Q: The target is a DUF4296 domain-containing protein from Candidatus Uhrbacteria.

Target sequence: MNKLILSLAAVSFLGAGCFSQPSDSITPEPIAAPPQEVPSATVPVMNSAAKTESLNLMLEVGQLLIDASTAGVDATQLSAWEEEGYVGSRAIRDEDYEAAVTAFTGLRAKLVAAIAAAQ

Starting nanobody: EVQLQASGGGLVQAGGSLRLSCAASGRISSNYAMAWFRQAPGKEREFVTAISWSDGSTSYTDSVKGRFTISRDNAKNTVYLEMNSLKPEDTAVYYCATMPSSKYFSPSREEWYVYWGQGTQVTVSS

Predicted complex (target, then binder):
């Protein structure tokens, strides 16, 4: 039922041919879903890169907030951008690393521009 | 990948002490901070304490100041919470969490914490 959304439907394995160390046991009690962790083997490589990128961007945004404060950017604006930062970190917690990268990249661009304008 | 496992909870009488541990599996960068949060039944999760890996600085919520001490053991990749003079109000599930560190990421805001442990129950009886 709400096992894995998993887009099982888009199931063509694309010939991913790796491993299957099948980790999962699934039986539906009339609802359930998925022994469908197999795509994970291919997906984790991509998720791992996006995960690493999102964490590095979060570190970078944390430093850019310091830099923007030092450059004299308005505190109300900094608070608003801090709230935007929560979008990125919440996405990391939800393992939506692409959304996290998108959020932090956008925030980085705003911070970089604001620092430049304050100089 | 970082996974956090909290342990050391249990039942203790008021006035007693407990020591919680949070072991990290995987590498924690020196640019991270570790914190403890707690959630009592029927209440929202609240900040307890944090320690920064970069300079070892700590912060504590007022209600535990002087009674709780956070520390870390770099060799074991573990953070500890020593809880003394425990009160029934300290009864909660205690969670450890970690985030990339910045002084602009308030340690008390759980929205910054990107990895969370499963929690360990602390029960303080009167």
């Amino acid at each position: 039922m709400n096992k894995l959304i998993l887009s099982l439907a888009a199931v063509s394995f694309l010939g991913a041919g790796c491993f299957s160390q099948p980790s999962d046991s699934i039986t539906p009690e009339p609802i359930a879903a998925p022994p469908q962790e197999v795509p994970s083997a291919t997906v984790p490589v991509m998720n791992s890169a996006a995960k690493t990128e999102s964490l590095n961007l979060m570190l970078e945004v944390g430093q850019l907030l310091i830099d923007a404060s030092t450059a004299g950017v308005d505190a109300t604006q900094l608070s608003a951008w801090e709230e935007e930062g929560y979008v990125g970190s919440r996405a990391i917690r939800d393992e939506d690393y692409e959304a996290a990268v998108t959020a932090f990249t956008g925030l980085r661009a705003k911070l970089v521009a604001a620092i430049a304008a304050a100089q | 990948e970082v996974q956090l496992q909290a342990s050391g909870g249990g039942l203790v009488q008021a006035g007693g002490s407990l020591r919680l541990s949070c072991a990290a599996s995987g590498r924690i960068s020196s640019n991270y901070a570790m914190a403890w949060f707690r959630q009592a039944p029927g209440k929202e999760r609240e900040f307890v304490t944090a320690i920064s890996w970069s300079d070892g600085s700590t912060s504590y919520t007022d209600s535990v100041k002087g009674r709780f001490t956070i520390s870390r053991d770099n060799a074991k990749n573990t953070v500890y919470l020593e809880m003394n003079s425990l009160k029934p109000e300290d009864t909660a599930v205690y969670y450890c969490a970690t985030m990339p560190s910045s002084k602009y990421f308030s340690p008390s805001r759980e929205e910054w914490y990107v990895y969370w442990g499963q929690g360990t129950q602390v029960t303080v009886s009167s």

A: Every structure and binding outcome here is a computed prediction, not a measurement.

Q: What do S29F, K103R and V114I do to the nanobody?

A: It is predicted to bind more tightly and becomes the template for further trials. In CDR3, Ile114 keeps valine's contacts with target Met58, Ser89 and Ile92, perhaps filling that largely hydrophobic patch better. Arg103 rests on target Ile66 as lysine did, while CDR1 position 29 still makes no lasting contact. The binder's Glu111 and Tyr113 gain backbone hydrogen bonds to target Arg93, though its Asn31 and Tyr115 lose contacts. No single substitution can be credited.

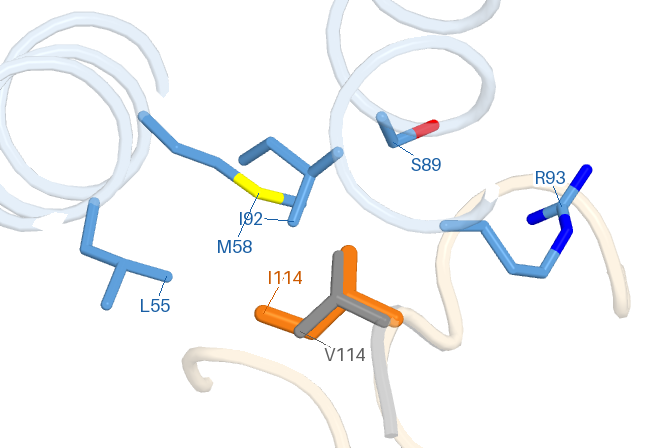
V114I, with the old side chain gray, the new one orange, and target residues including Met58, Ser89 and Ile92 blue. Here and below, any dashes link polar atoms that lie close in one sampled model; the text goes by what most predictions agree on, which may be fewer bonds.

Q: What about P100V, Y113R and Y115R, all in CDR3?

A: This variant is predicted to bind far more weakly, with no reliable placement. In the template, Pro100 lies against target Met58 and Leu59, Tyr113 bonds to target Arg93, and Tyr115 grazes target Lys51. Losing proline may loosen the loop, and those positive target residues may repel the arginines.

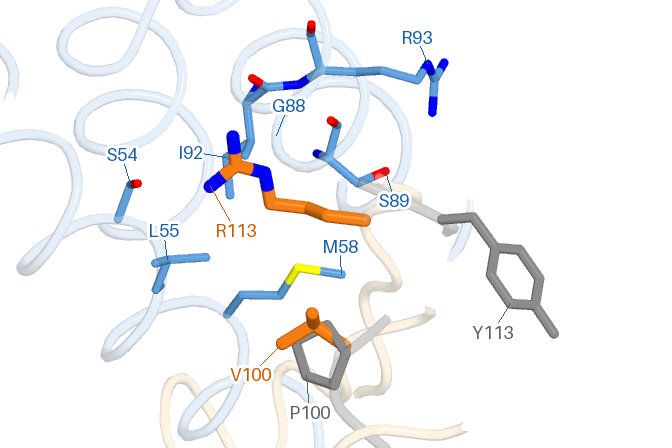
Y113R and P100V laid onto the template's pose, near target Met58, Ile92 and Arg93.

Q: And R109M with E111N, in the same loop?

A: Much weaker binding is predicted, in a different pose. Arg109 hydrogen-bonds to target Tyr86, whereas methionine meets target Glu82 instead. Asn111 retains the backbone bond to target Ser89 but loses the one to Arg93. Either substitution could be responsible.

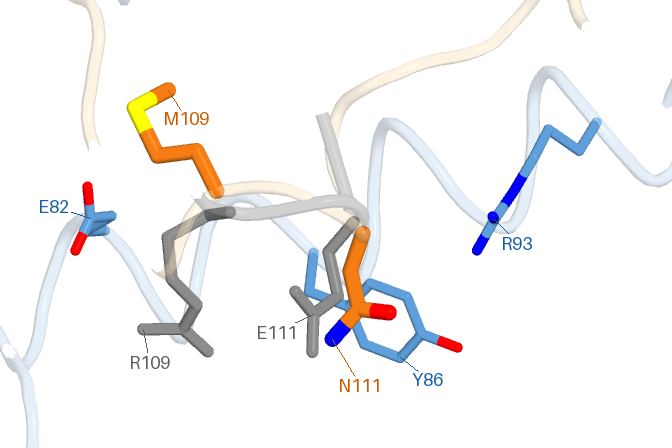
E111N and R109M near target Glu82, Tyr86 and Arg93, with the old binder laid onto the new pose.

Q: How does F105I fare alone?

A: It is predicted to bind far more weakly. This CDR3 side chain moves from target Met58 and Gly62 to Leu65 and Ile66. The binder's Trp112 gains a hydrogen bond to target Glu82, but its Tyr104 leaves target Ile66 and its Tyr113 loses the backbone bond. A branched side chain may be a poor replacement for a flat ring.

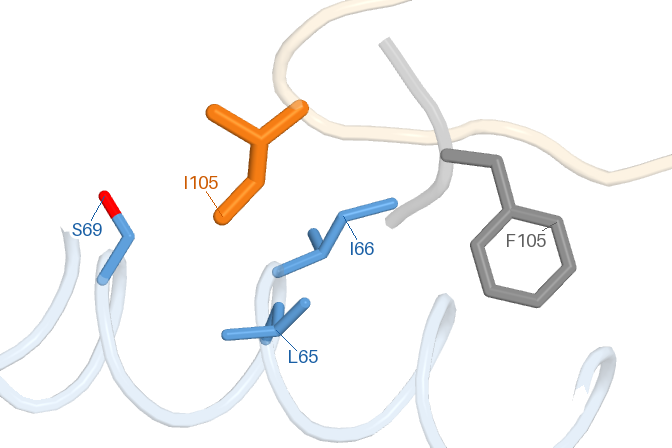
F105I near target Leu65, Ile66 and Ser69, with the old binder laid onto the new pose.

Q: What happens with Y104F and R109K?

A: The pair is predicted to bind more tightly and joins the template. Lacking tyrosine's hydroxyl, Phe104 still contacts target Leu65, Ile66 and Glu82, but not Leu78. Lys109 gives up arginine's hydrogen bond and only brushes target Glu82 and Tyr86. These reduced CDR3 contacts do not explain the gain.

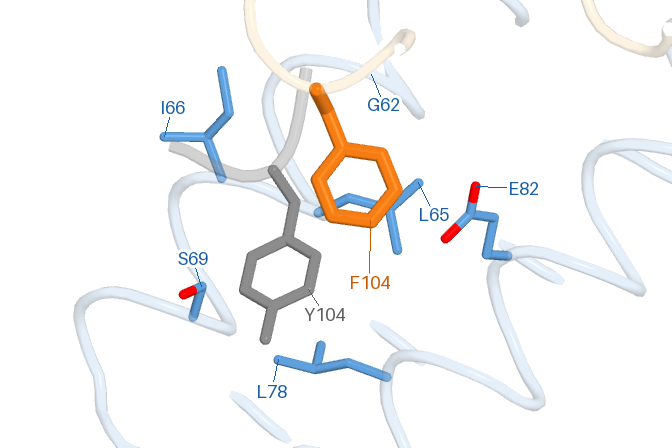
Y104F among target Leu65, Ile66, Leu78 and Glu82.

Q: What does E111Y do?

A: Predicted binding is much weaker. Like glutamate, Tyr111 lies against target Tyr86 and makes a backbone bond to target Ser89. The binder's Phe104 loses its packing, although its Ser106 and Trp112 gain hydrogen bonds to target Glu82. Glutamate's negative charge may suit the nearby target Arg90 and Arg93, which would also fit the E111N trial.

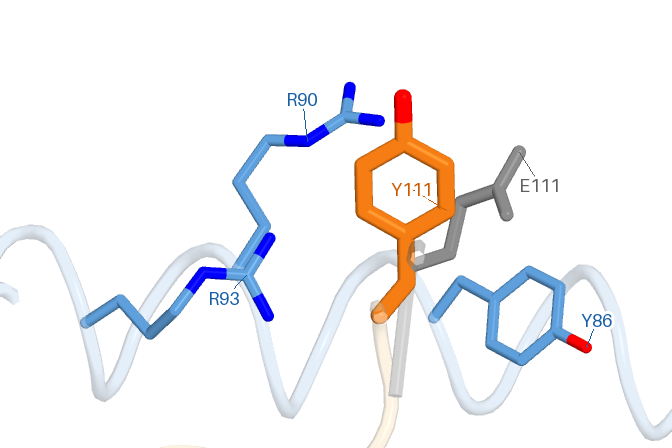
E111Y beside target Tyr86, Arg90 and Arg93.

Q: How about S54H with W112D?

A: The variant is expected to bind far more weakly, and it sits differently. CDR2 position 54 has no lasting contact either way. In CDR3, Trp112 covers target Met58, Glu82, Gly85 and Tyr86, whereas aspartate forms a salt bridge with target Arg93. That charge pair probably cannot replace the broad ring's packing, though this trial does not isolate it.

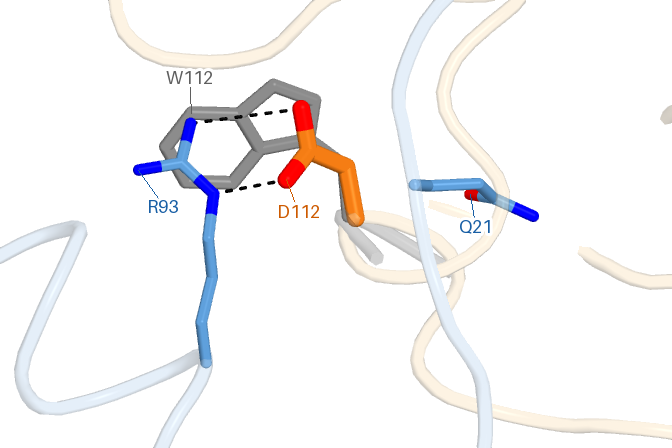
W112D near target Gln21 and Arg93, with the old binder laid onto the new pose.

Q: And S102V, in CDR3?

A: Tighter binding is predicted, so Val102 enters the template. Serine skims target Gly62, Gln63 and Ile66; valine skims Leu59 and Gln63 as the pose shifts. A small hydrophobic side chain may help seat the loop, but such faint contacts leave the reason uncertain.

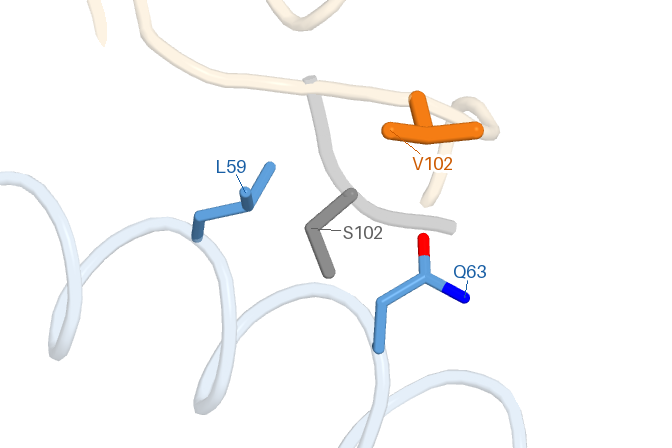
S102V near target Leu59 and Gln63, with the old binder laid onto the new pose.

Q: What comes of N31M, V102Y and W112K?

A: Together they are predicted to bind far more weakly, and no dependable pose emerges. The template's Asn31 touches target Leu59, its Val102 sits nearby, and its Trp112 spans target Leu65, Gly85 and Tyr86 while hydrogen-bonding to Glu82. Losing tryptophan is again a plausible cause, though the bulkier residues at 31 and 102 may contribute.

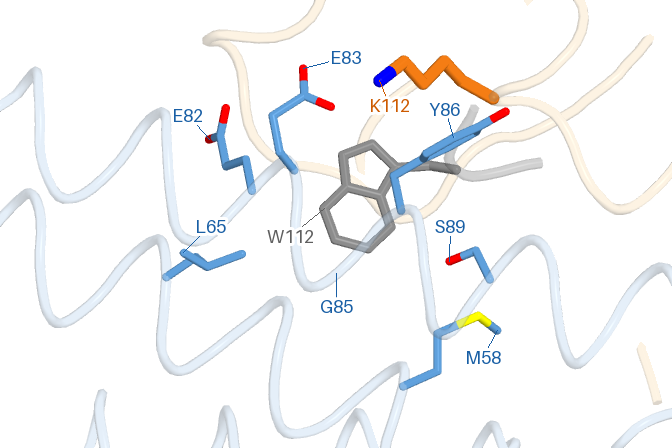
W112K among target Leu65, Glu82, Gly85 and Tyr86.

Q: What about S101E, V102L and Y115V?

A: This CDR3 combination is also predicted to bind much more weakly. The pose shifts and Leu102 settles against target Leu59, but binder position 101 loses its light touch on that leucine, and 115 leaves target Lys51 and Leu55. The backbone bond from Glu111 to target Arg93 disappears too. A charge at 101 may be unwelcome beside a hydrophobic surface.

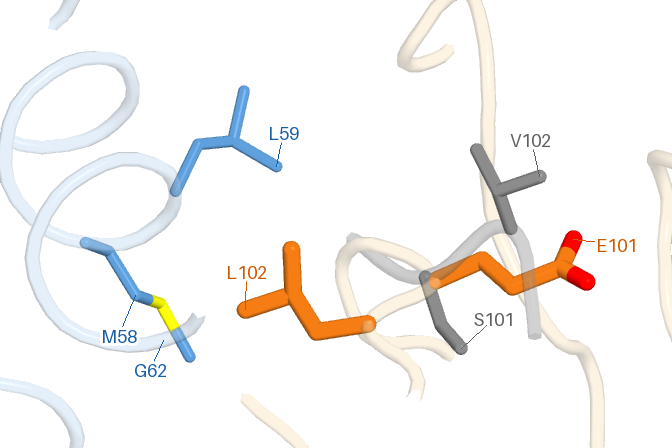
V102L and S101E near target Met58, Leu59 and Gly62, with the old binder laid onto the new pose.

Q: How does N31H compare?

A: It is predicted to bind about as tightly, and the template keeps asparagine. Both side chains contact target Leu59 despite a shift in pose, suggesting some tolerance at this CDR1 position.

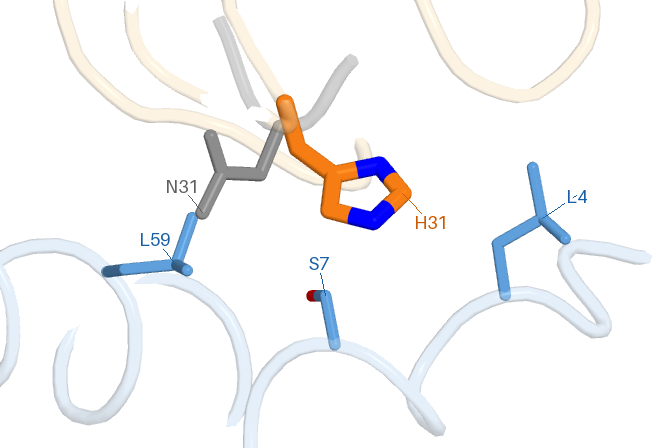
N31H near target Leu4, Ser7 and Leu59, with the old binder laid onto the new pose.

Q: And I114A?

A: Far weaker binding is predicted, without a trustworthy pose. Ile114 nestles against target Met58, Ser89, Ile92 and Arg93, and alanine's lone methyl group probably cannot fill that space. As a single substitution, it points directly to this side chain's importance.

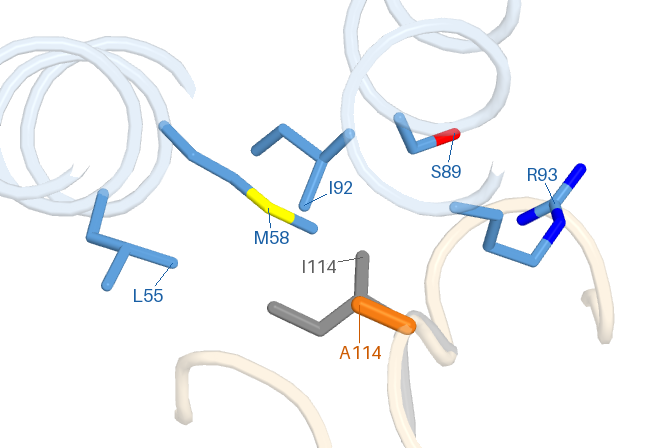
I114A laid onto the template's pose, near target Met58, Ser89, Ile92 and Arg93.

Q: What do G26F, F104K and Y113E do?

A: The nanobody is predicted to bind much more weakly and cannot be placed reliably. In the template, Gly26 in CDR1 has no lasting contact, Phe104 now only grazes target Ile66, and Tyr113 bonds through its backbone to target Arg93. New charges or the loss of flexible glycine might disturb the loops, but the contacts identify no culprit.

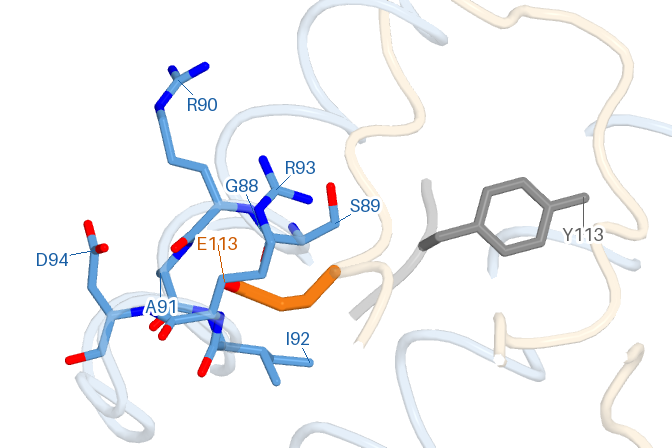
Y113E laid onto the template's pose, near target Ser89, Arg93 and Asp94.

Q: What is the effect of V102F?

A: It is predicted to bind more weakly. The pose shifts, and phenylalanine finds no stable contact to replace valine's light ones with target Leu59 and Gln63. Both are hydrophobic, so size or shape seems to matter here.

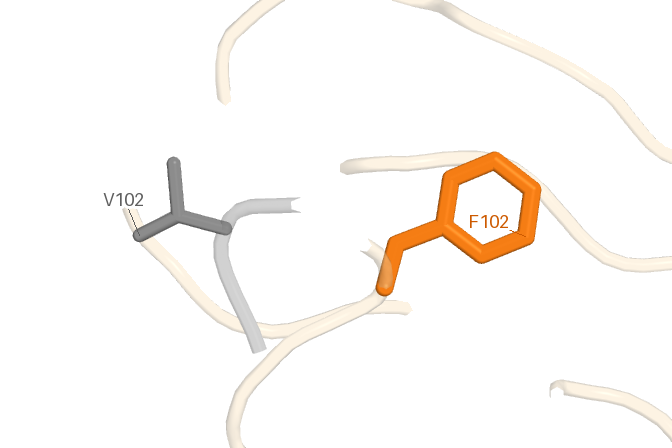
V102F, with the old binder laid onto the new pose and no target residue close enough to draw.

Q: And F105H?

A: Predicted binding is essentially unchanged, so Phe105 stays. In this template it contacts target Leu65, Ile66 and Glu82; histidine, in a shifted pose, meets Gly62, Leu65 and Ile66. Set beside F105I on an earlier template, this suggests that a flat aromatic ring matters more than hydrophobicity alone.

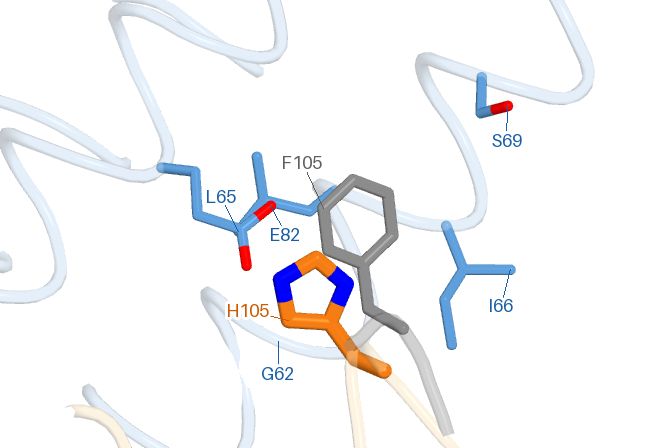
F105H among target Gly62, Leu65, Ile66 and Glu82.

Q: How do I28T and P100I fare?

A: The pair is predicted to bind far more weakly. CDR1 position 28 has no lasting contact before or after. As the pose shifts, binder position 100 keeps target Leu59 but trades Met58 for Leu55. Proline may hold CDR3 in shape, consistent with the P100V trial, although neither substitution is tested alone.

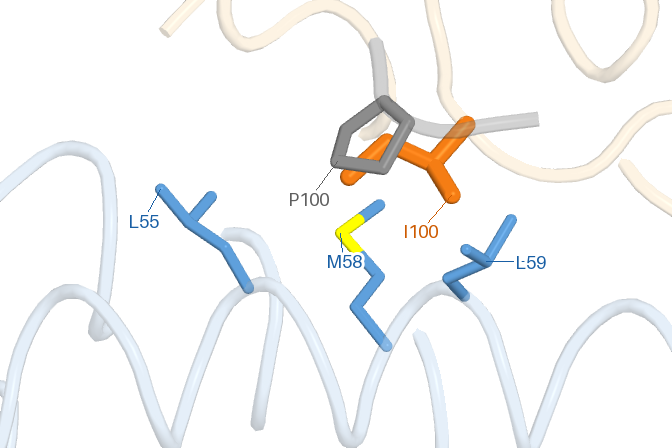
P100I beside target Leu55, Met58 and Leu59.

Q: What about N31F, R103G and Y113R?

A: Much weaker binding is expected, and the pose is unresolved. The template's Arg103 lies on target Ile66, makes a backbone bond to target Gln63 and forms a salt bridge with target Asp67. Glycine can supply neither that packing nor the charge. Phe31 might also crowd target Leu59, and Arg113 might repel target Arg93.

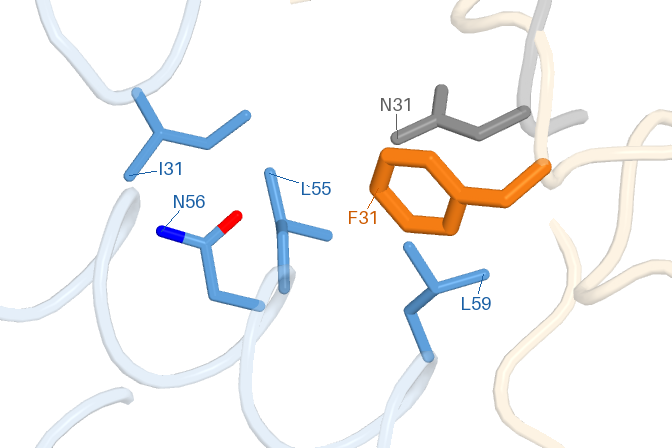
N31F laid onto the template's pose, near target Ile31, Leu55, Asn56 and Leu59.

Q: Which design is best overall?

A: The template carrying S29F, S102V, K103R, Y104F, R109K and V114I. It is predicted to bind far more tightly than the start, with a confidently modelled interface.

Final sequence: EVQLQASGGGLVQAGGSLRLSCAASGRIFSNYAMAWFRQAPGKEREFVTAISWSDGSTSYTDSVKGRFTISRDNAKNTVYLEMNSLKPEDTAVYYCATMPSVRFFSPSKEEWYIYWGQGTQVTVSS

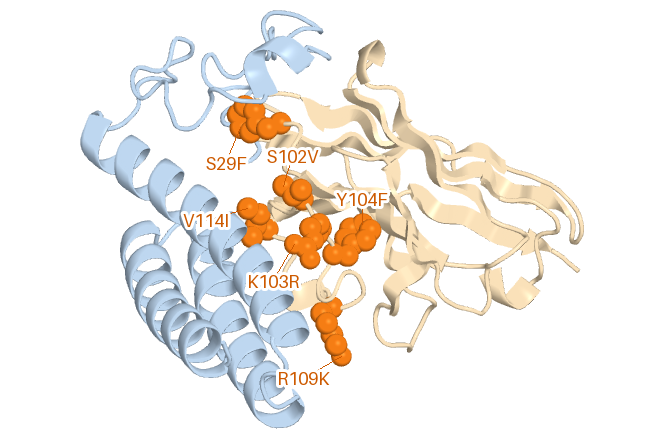
The final complex, with the target pale blue, the binder pale orange and side chains that differ from the start as orange spheres.

Q: What does this target want from a binder?

A: The predictions favor a CDR3 that lies across the target's helices. Single substitutions support a substantial hydrophobic side chain at 114 against target Met58 and Ile92, an aromatic ring at 105 against target Leu65 and Ile66, compact valine at 102, and glutamate at 111 beside target Tyr86 and Arg93.

Combined substitutions give less certain support for keeping Trp112 over target Gly85 and Tyr86, Pro100 on target Met58 and Leu59, Arg103 paired with target Asp67, and Tyr113 beside target Arg93. Histidine is tolerated at binder positions 31 and 105. The predictions disfavor alanine at 114, isoleucine at 105, tyrosine at 111 and a large ring at 102, along with combinations that put a charge at 112 or 113.